# Mutating a minibinder against a Mycoplasma yeatsii BspA family protein

The target was a BspA family leucine-rich repeat surface protein from Mycoplasma yeatsii, possibly a single domain of it.

Target sequence: MGDKFDTSQVTTIERMFRGAESFNQNINTQEKQKADGSKYTAWDVSKVRDVSAMFQNARAFNQDISKWNVTINDTELFKNFNSGANAEFKDQKLPEKIRNSLRTNS

Starting binder sequence: DDEEDLEEFEEDLEEEVKDIEENLDGENLETLLNRFLTKFLRFIRRYNRFQDSPDSGNPDLRERFDKQYEKYAEQFQKLLQLIEELEEEEESQ

Folding the sequences together gives this model.
């Protein structure tokens, strides 16, 4: 998955899967090893600055992404992260910071 | 210009699909995934700007942007599936 999924456009994943009716792939953070023996972290989101509405109304998505290291502190940048998404995509499947934010706002 | 940007995104996606088909052997899949994701995220940013603009009231433009999003999302899902299948084959070897 390339080195860490770390792009210079850290603000560009907000709404990325908003309203996606069929997307359901494992995108959890994983440590992986390349064929030459070097290691990398797939789906490293630690530099992403905005995940608002990322899975809003994503009715098919039901993968565990609890290993996502979300470093965002502004709760407006989590807003509607999984509103209207698959009913099973909640709680322990969410990154801890987002799960904690939703608990205090629900 | 919405129409020019849509044409560019359509061409970009066609190029990425072709490059992926030509490199199915898995030798550069991480590079292909990162490049595809960069273009997809660039489209997502433009699509978000369209949705937040008055132009989003034009139903023809809205349908074209929605359709282009569906194409990118489908191709991204196929690419992730392909990578997972190839990784499973390598591990079982």
């Amino acid at each position: 998955m390339g080195d860490k999924f770390d792009t210079s456009q850290v603000t560009t994943i907000e709404r990325m899967f908003r309203g996606a009716e069929s997307f359901n792939q494992n995108i959890n953070t994983q440590e992986k090893q390349k064929a030459d023996g070097s290691k990398y972290t797939a789906w490293d989101v630690s530099k992403v600055r905005d995940v608002s509405a990322m899975f809003q109304n994503a009715r098919a998505f039901n993968q565990d992404i609890s290993k996502w290291n979300v470093t965002i502190n502004d709760t407006e940048l989590f807003k509607n992260f999984n509103s209207g998404a698959n009913a099973e995509f909640k709680d322990q499947k969410l990154p801890e910071k987002i799960r904690n934010s939703l608990r205090t706002n629900s | 210009d919405d129409e020019e940007d849509l044409e560019e995104f359509e061409e970009d996606l066609e190029e990425e699909v072709k490059d992926i088909e030509e490199n199915l052997d898995g030798e550069n899949l991480e590079t292909l995934l990162n490049r595809f994701l960069t273009k997809f995220l660039r489209f997502i940013r433009r699509y978000n700007r369209f949705q937040d603009s008055p132009d989003s009231g034009n139903p023809d433009l809205r349908e074209r942007f929605d359709k282009q999003y569906e194409k990118y999302a489908e191709q991204f899902q196929k690419l992730l599936q392909l990578i997972e299948e190839l990784e499973e084959e390598e591990e079982s070897q």

All structures and binding outcomes here are computed predictions, with no affinity measurements behind them.

## Helix 1 and the hydrophobic face

Trial 1 made E11K in the binder's helix 1, and predicted affinity was essentially unchanged. Neither glutamate nor lysine kept a contact with the target, which probably explains why reversing the charge mattered so little. The starting design remained the reference.

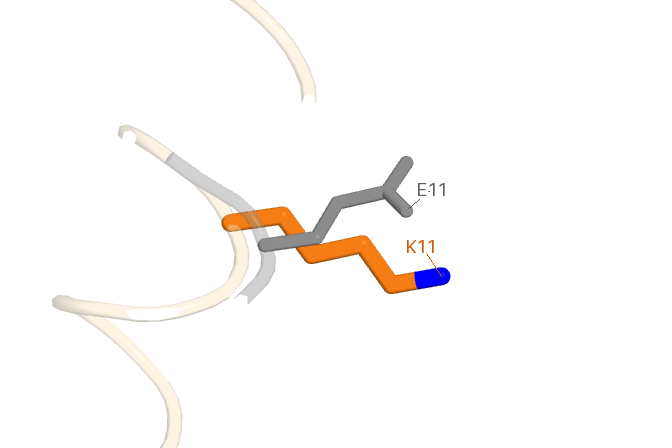
E11K, with no target residue near enough to draw; close-ups show old side chains in gray, new ones in orange and target residues in blue. These views use one predicted model apiece and draw its polar contacts as dashes; only those that persist from model to model count as bonds in the text.

Trial 2 made L33A/L37V/F76L, and the modelled interaction got weaker. In the reference, L33 and L37 of helix 2 rested against target F5, while F76 of helix 3 sat among target M16, F17, F23 and W43. The variant could not be placed reliably on the target. Every mutation shrank a nonpolar side chain, so poorer filling of this hydrophobic patch was a plausible cause, though the blame could not be divided among them.

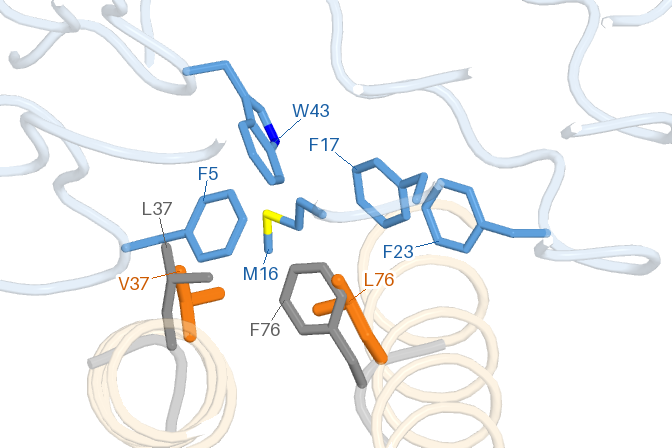
F76L and L37V with target F5, M16, F17, F23 and W43.

Trial 3 made L80N in helix 3, which the calculation disfavored. The leucine had lain against target F23, Q25 and W43, and with asparagine no dependable binding arrangement emerged. Asparagine is close to leucine in size, but its amide is costly to bury without hydrogen-bond partners. This suggested that the site beside the target's aromatic rings needed a nonpolar group.

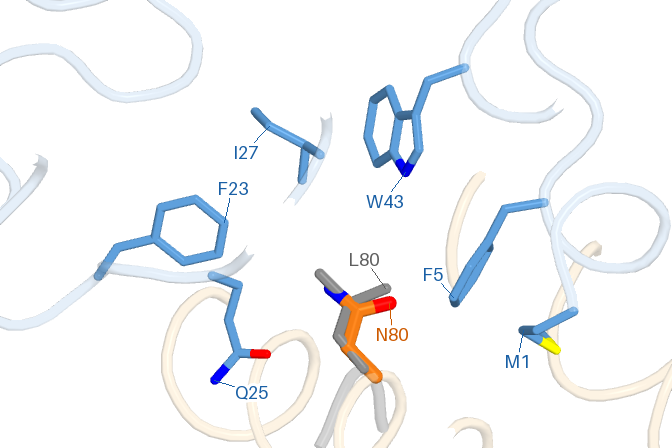
L80N with target F5, F23, Q25, W43 and neighbors.

Trial 4 made R35Q/Y69H/L80I, and predicted affinity was much higher. In helix 3, H69 kept the tyrosine's hydrogen bond to the backbone of target M16 and added packing against target F17. I80 stayed on target F23 and Q25, but exchanged W43 for F5. Position 35, in helix 2, had no lasting contact before or after.

Elsewhere, binder F40 reached target F17, and binder L37 left target F5. Binder E70 gained a hydrogen bond to the backbone of target E21, despite bringing their negative charges close. A better fit around the target's phenylalanines may have driven the gain, but no mutation was tested alone. All three were carried forward in the new reference.

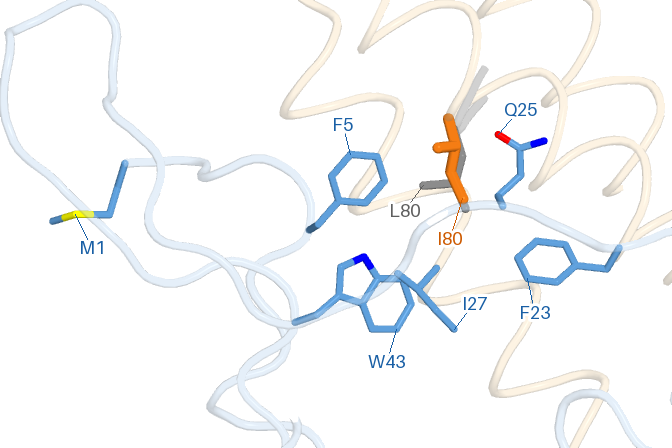
L80I with target F5, F23, Q25, W43 and neighbors.

## Helices 2 and 3 and the adjoining loop

Trial 5 made L41V/N48G/E87D, and the modelled interaction became much weaker. In helix 2, L41 had packed against target V10 and M16, while N48 had hydrogen-bonded to the backbone of target E14 and leaned on R15. E87, in helix 3, had formed salt bridges with target K4 and K32. The variant's position on the target was uncertain. Each replacement was shorter and may have fallen short of its partners, and glycine may also have loosened the helix.

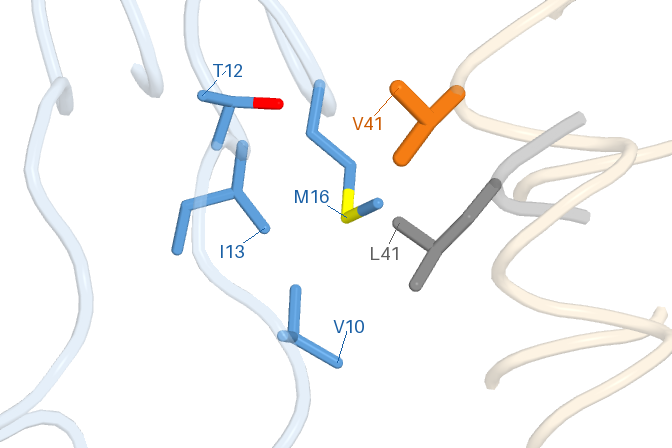
L41V with target V10, T12, I13 and M16.

Trial 6 made E30I/F40V/I44L in helix 2, and the calculation strongly disfavored it. Before the change, E30 lay against target K4, F40 covered target M16 and F17, and I44 also touched M16. No trustworthy complex was obtained afterwards. Losing the broad ring at 40, or the acid near a target lysine, could have contributed, but the trial did not separate these effects.

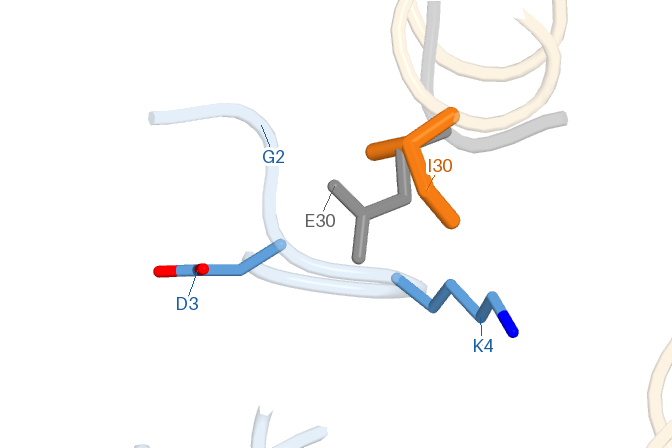
E30I, with the variant overlaid on the earlier design's pose, beside target G2, D3 and K4.

Trial 7 made E27D in the loop before helix 2, and predicted affinity stayed about level. The mutation kept the negative charge, and neither residue engaged the target consistently. Binder I80 picked up a contact with target W43 to no evident benefit, and the reference was retained.

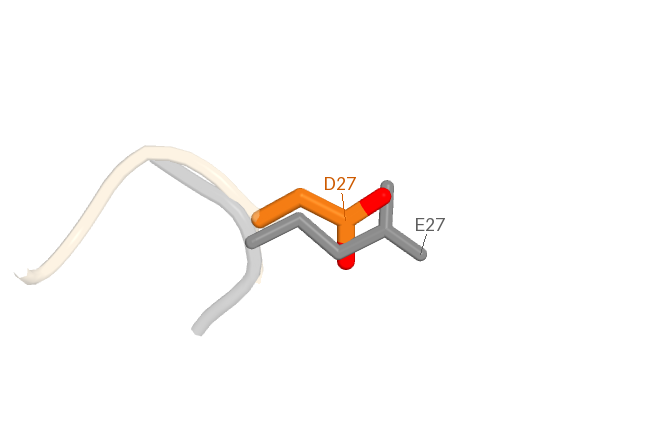
E27D, with no target residue close enough to draw.

Trial 8 made E70W/I80F/E84F in helix 3, and predicted affinity was much lower. E70 had hydrogen-bonded to the backbones of target E21 and S22 and to the S22 side chain. I80 had fitted against target F5, F23 and Q25, while E84 had only grazed target Q25 and N26. The calculation found no convincing placement for the variant. The large rings may have crowded the interface, and tryptophan could not accept hydrogen bonds as glutamate did, even though it removed the like-charge pairing with target E21.

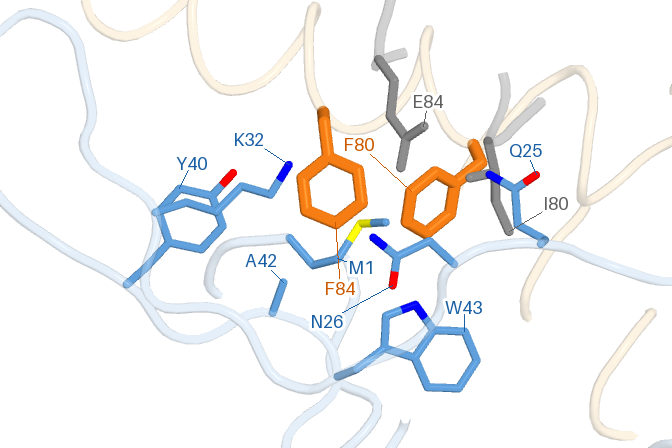
I80F and E84F with target Q25, N26, W43 and neighbors.

Trial 9 made L33V/I44V/E74D, and the modelled interaction was about as strong as before. In helix 2, V33 lost the leucine's contact with target K4 but kept F5, and V44 still reached target M16. Position 74, in helix 3, only brushed target S22 with either acid. Binder Q51 gained a hydrogen bond to target R15, and binder F76 touched target F5. Modest trimming seemed tolerable while the nonpolar contacts survived, but the mutations were not adopted.

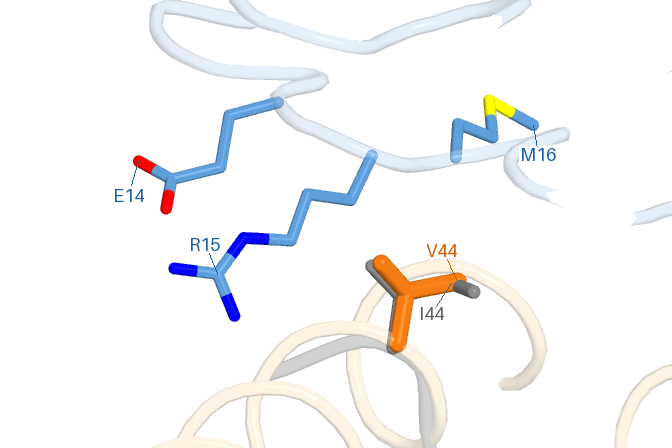
I44V with target E14, R15 and M16.

## Helix 2 and the target's N-terminal stretch

Trial 10 made N34F in helix 2, with no clear change in predicted affinity. The asparagine had skimmed target G2 and D3, whereas the phenylalanine packed against target F5 and D6. Binder Q51 moved its hydrogen bond from target R18 to R15, and binder I80 touched target W43. The added packing did not by itself bring a gain, so the reference stood.

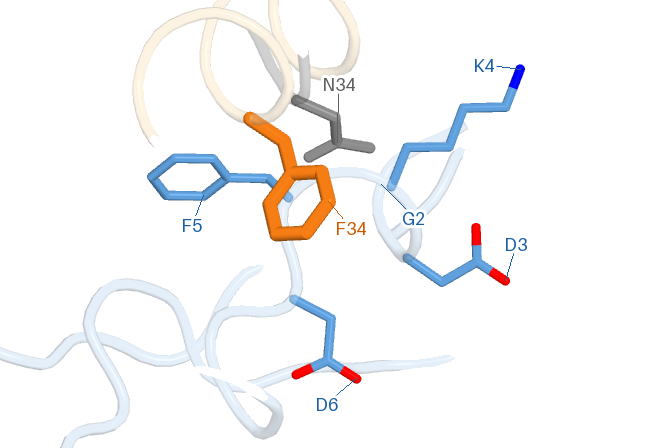
N34F with target G2, D3, K4, F5 and D6.

Trial 11 made L33Y/L37F/F76A, and the modelled interaction weakened. Y33 kept target F5 but lost K4. F37 packed against target F5 and M16, where leucine had made only glancing contact with T7 and M16. A76 retained target F23 but gave up F17 and W43, and binder Q77 lost a hydrogen bond to target Q25. Removing the ring at 76 plausibly cost more than the new packing on helix 2 returned, although the mutations were not separated.

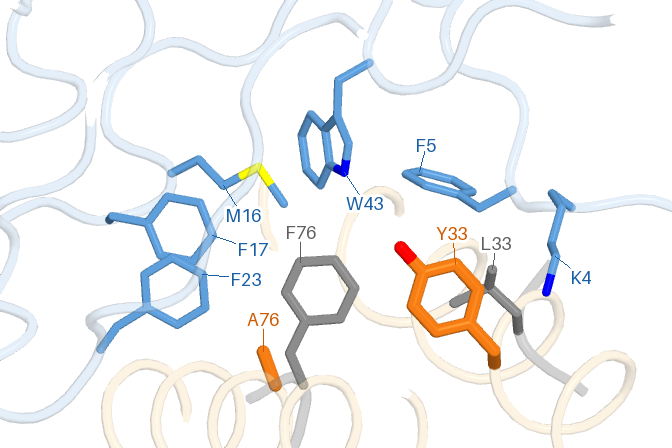
F76A and L33Y with target K4, F5, M16, F17, F23 and W43.

Trial 12 made T31G in helix 2, and the calculation was indifferent to it. Neither threonine nor glycine had a persistent target contact in this background. Binder Q51 again gained a hydrogen bond to target R15, and the reference did not change.

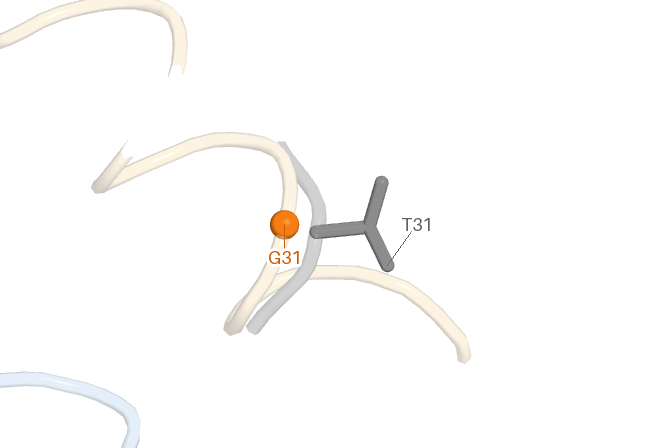
T31G, with no target residue within drawing range.

Trial 13 made N34F/L37F/R45K in helix 2, and predicted affinity was higher. F34 lay along target F5, D6 and T7, and F37 spanned target F5, T7, M16 and W43, where the old side chains had made only light contact. Position 45 stayed clear of the target. Binder E30 gained a salt bridge to target K32 and a hydrogen bond to Y40, while binder L41 shifted from target V10 to I13.

N34F alone had been neutral, and L37F had appeared in a disfavored variant lacking F76. The two rings may therefore have worked best together, with F76 in place, though a contribution from R45K was not excluded. This variant became the reference.

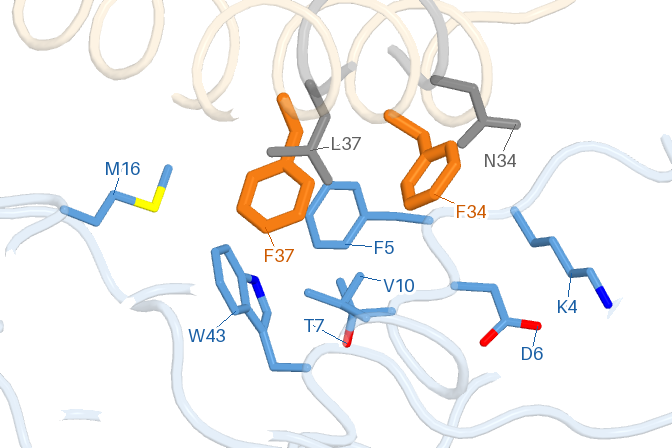
L37F and N34F with target F5, D6, T7, M16, W43 and neighbors.

## The polar rim and the packing beside it

Trial 14 made E27D/T38V/Q51E, and predicted affinity was lower. In helix 2, Q51 had hydrogen-bonded to target R15 and R18, whereas E51 formed a salt bridge with R18 alone. Binder N48 moved its hydrogen bond from the backbone of target E14 to the side chain. D27 in the loop newly touched target M1 and made a backbone hydrogen bond with G2, and position 38 in helix 2 remained out of contact. An exposed salt bridge competes with water and may not have repaid the lost hydrogen bonds.

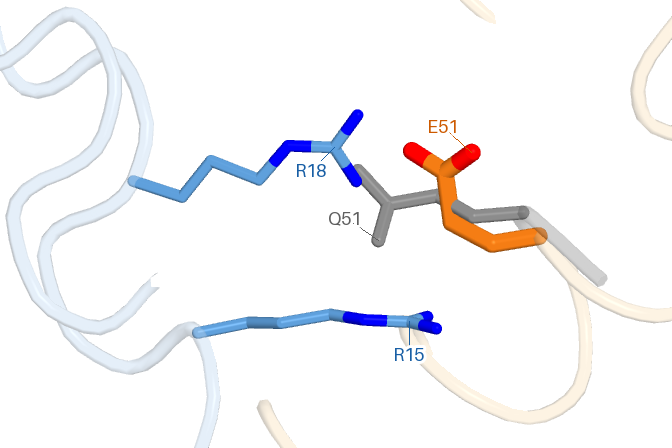
Q51E with target R15 and R18.

Trial 15 made F40W/E70D/F76H, and the modelled interaction got far weaker. Binder F40 had covered target M16 and F17, binder F76 had met target F17, F23 and W43, and binder E70 had hydrogen-bonded to target E21 and S22. The variant had no well-defined binding position. Tryptophan may have been too bulky, histidine too polar for the aromatic cluster, or aspartate too short. Keeping rings at 40 and 76 was not enough in this combination.

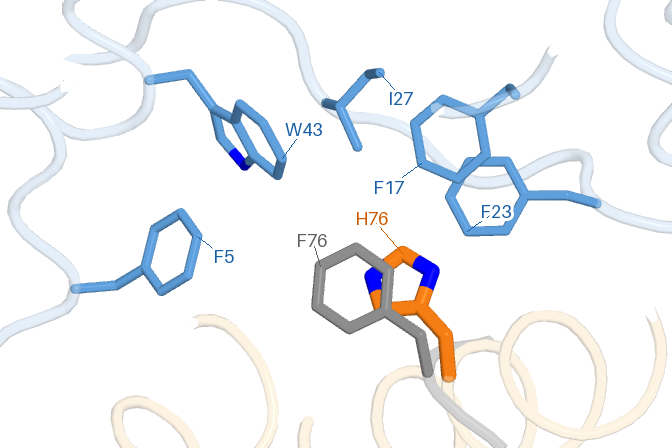
F76H, with the variant overlaid on the earlier design's pose, among target F5, F17, F23, I27 and W43.

Trial 16 made T31G again, now alongside F34 and F37, and the calculation favored it. The threonine had lightly touched target D3 and K4, and the glycine was loosely adjacent to target M1 through K4. Binder Q35 gained packing against target M1, and binder F76 against target F5. Removing the side chain may have let the target's N-terminus settle closer. Since the mutation had been neutral when position 31 was out of contact, its value appeared to depend on the background. It was kept in the new reference.

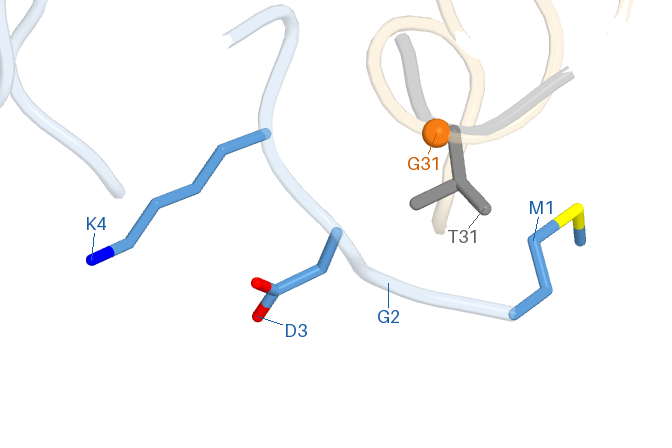
T31G with target M1, G2, D3 and K4.

Trial 17 made L41A in helix 2, and predicted affinity dropped steeply. Leucine had packed against target I13 and M16, but alanine only just reached V10 and M16. Binder F37 picked up target V10, while binder L33 lost target F5 and binder E30 lost target K4 and Y40. This single mutation suggested that the leucine both filled a hydrophobic hollow and helped seat the helix, consistent with the loss in the variant containing L41V.

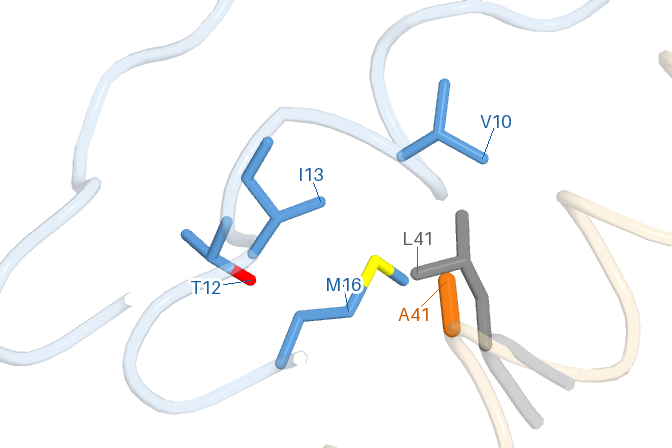
L41A with target V10, T12, I13 and M16.

Trial 18 made E27D/T38V/Q51E on the updated reference, and the calculation again disfavored it. E51 traded the glutamine's hydrogen bond to target R15 for a salt bridge with R18, and positions 27 and 38 had no stable contacts. Binder N48 lost its hold on the target's E14 backbone and on R15, and binder E30 lost its hydrogen bond to target Y40. Both trials of this set thus disturbed the bonding around target E14 and R15. That made Q51E a suspect, although T38V was never tested without it.

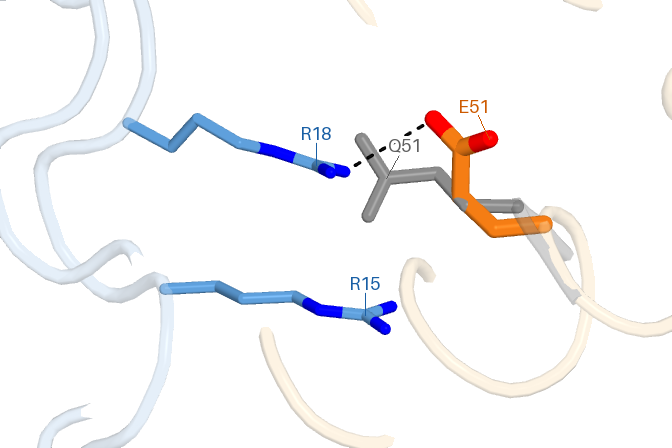
Q51E beside the target arginines R15 and R18.

Trial 19 made E21K/E27D/E63K, and predicted affinity held about steady. These binder positions, in helix 1, the loop and helix 3 respectively, had no sustained target contact before or after. Charge reversal away from the interface again seemed to matter little, and the reference was kept.

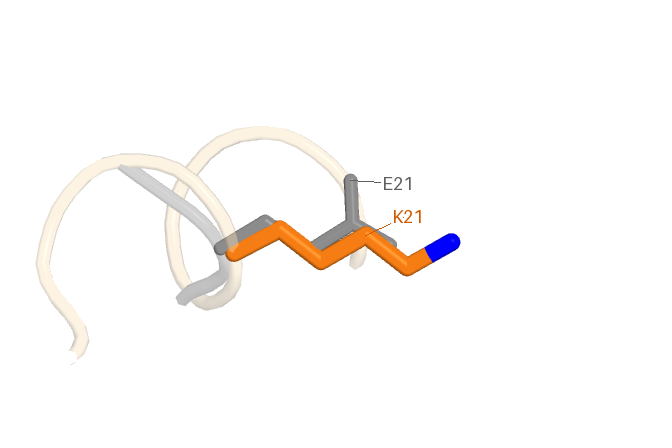
E21K, with no target residue near enough to show.

## What the target asks of a binder

The best design was the reference from trial 16, carrying T31G/N34F/R35Q/L37F/R45K/Y69H/L80I. Its predicted affinity was much higher than that of the starting design, and its interface was modelled with confidence.

Final binder sequence: DDEEDLEEFEEDLEEEVKDIEENLDGENLEGLLFQFFTKFLRFIKRYNRFQDSPDSGNPDLRERFDKQHEKYAEQFQKLIQLIEELEEEEESQ

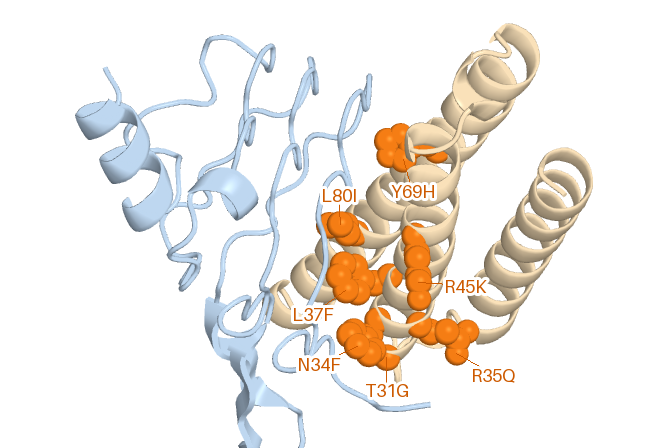
The whole final complex, with the target in pale blue, the binder in pale orange and side chains that differ from the start as orange spheres.

The predictions favored close nonpolar packing by helices 2 and 3 over target F5, I13, M16, F17, F23 and W43. On the binder, that meant phenylalanine at 34, 37, 40 and 76, leucine at 41 and isoleucine at 80. Single mutations most directly supported a full-sized aliphatic side chain at 41 and a nonpolar one at 80, while the other preferences rested on combined changes. Valine was tolerated at 33 and 44. Glycine at 31, beside the target's N-terminus, was favored only in the background containing F34 and F37.

Around this patch, the favored designs used polar side chains that reached specific partners. Binder N48, Q51 and D52 engaged target E14 and R15, and binder H69 bonded to the backbone of target M16. Binder E70 and Q77 followed the target loop from E21 to Q25, binder E30 met target Y40, and binder E87 paired with target K32.

The calculations argued against alanine at 41, asparagine at 80, and combinations that replaced F40 or F76, added several large rings to helix 3, or exchanged the hydrogen bonds to target R15 for a salt bridge to R18. Charge changes away from the interface offered no predicted gain.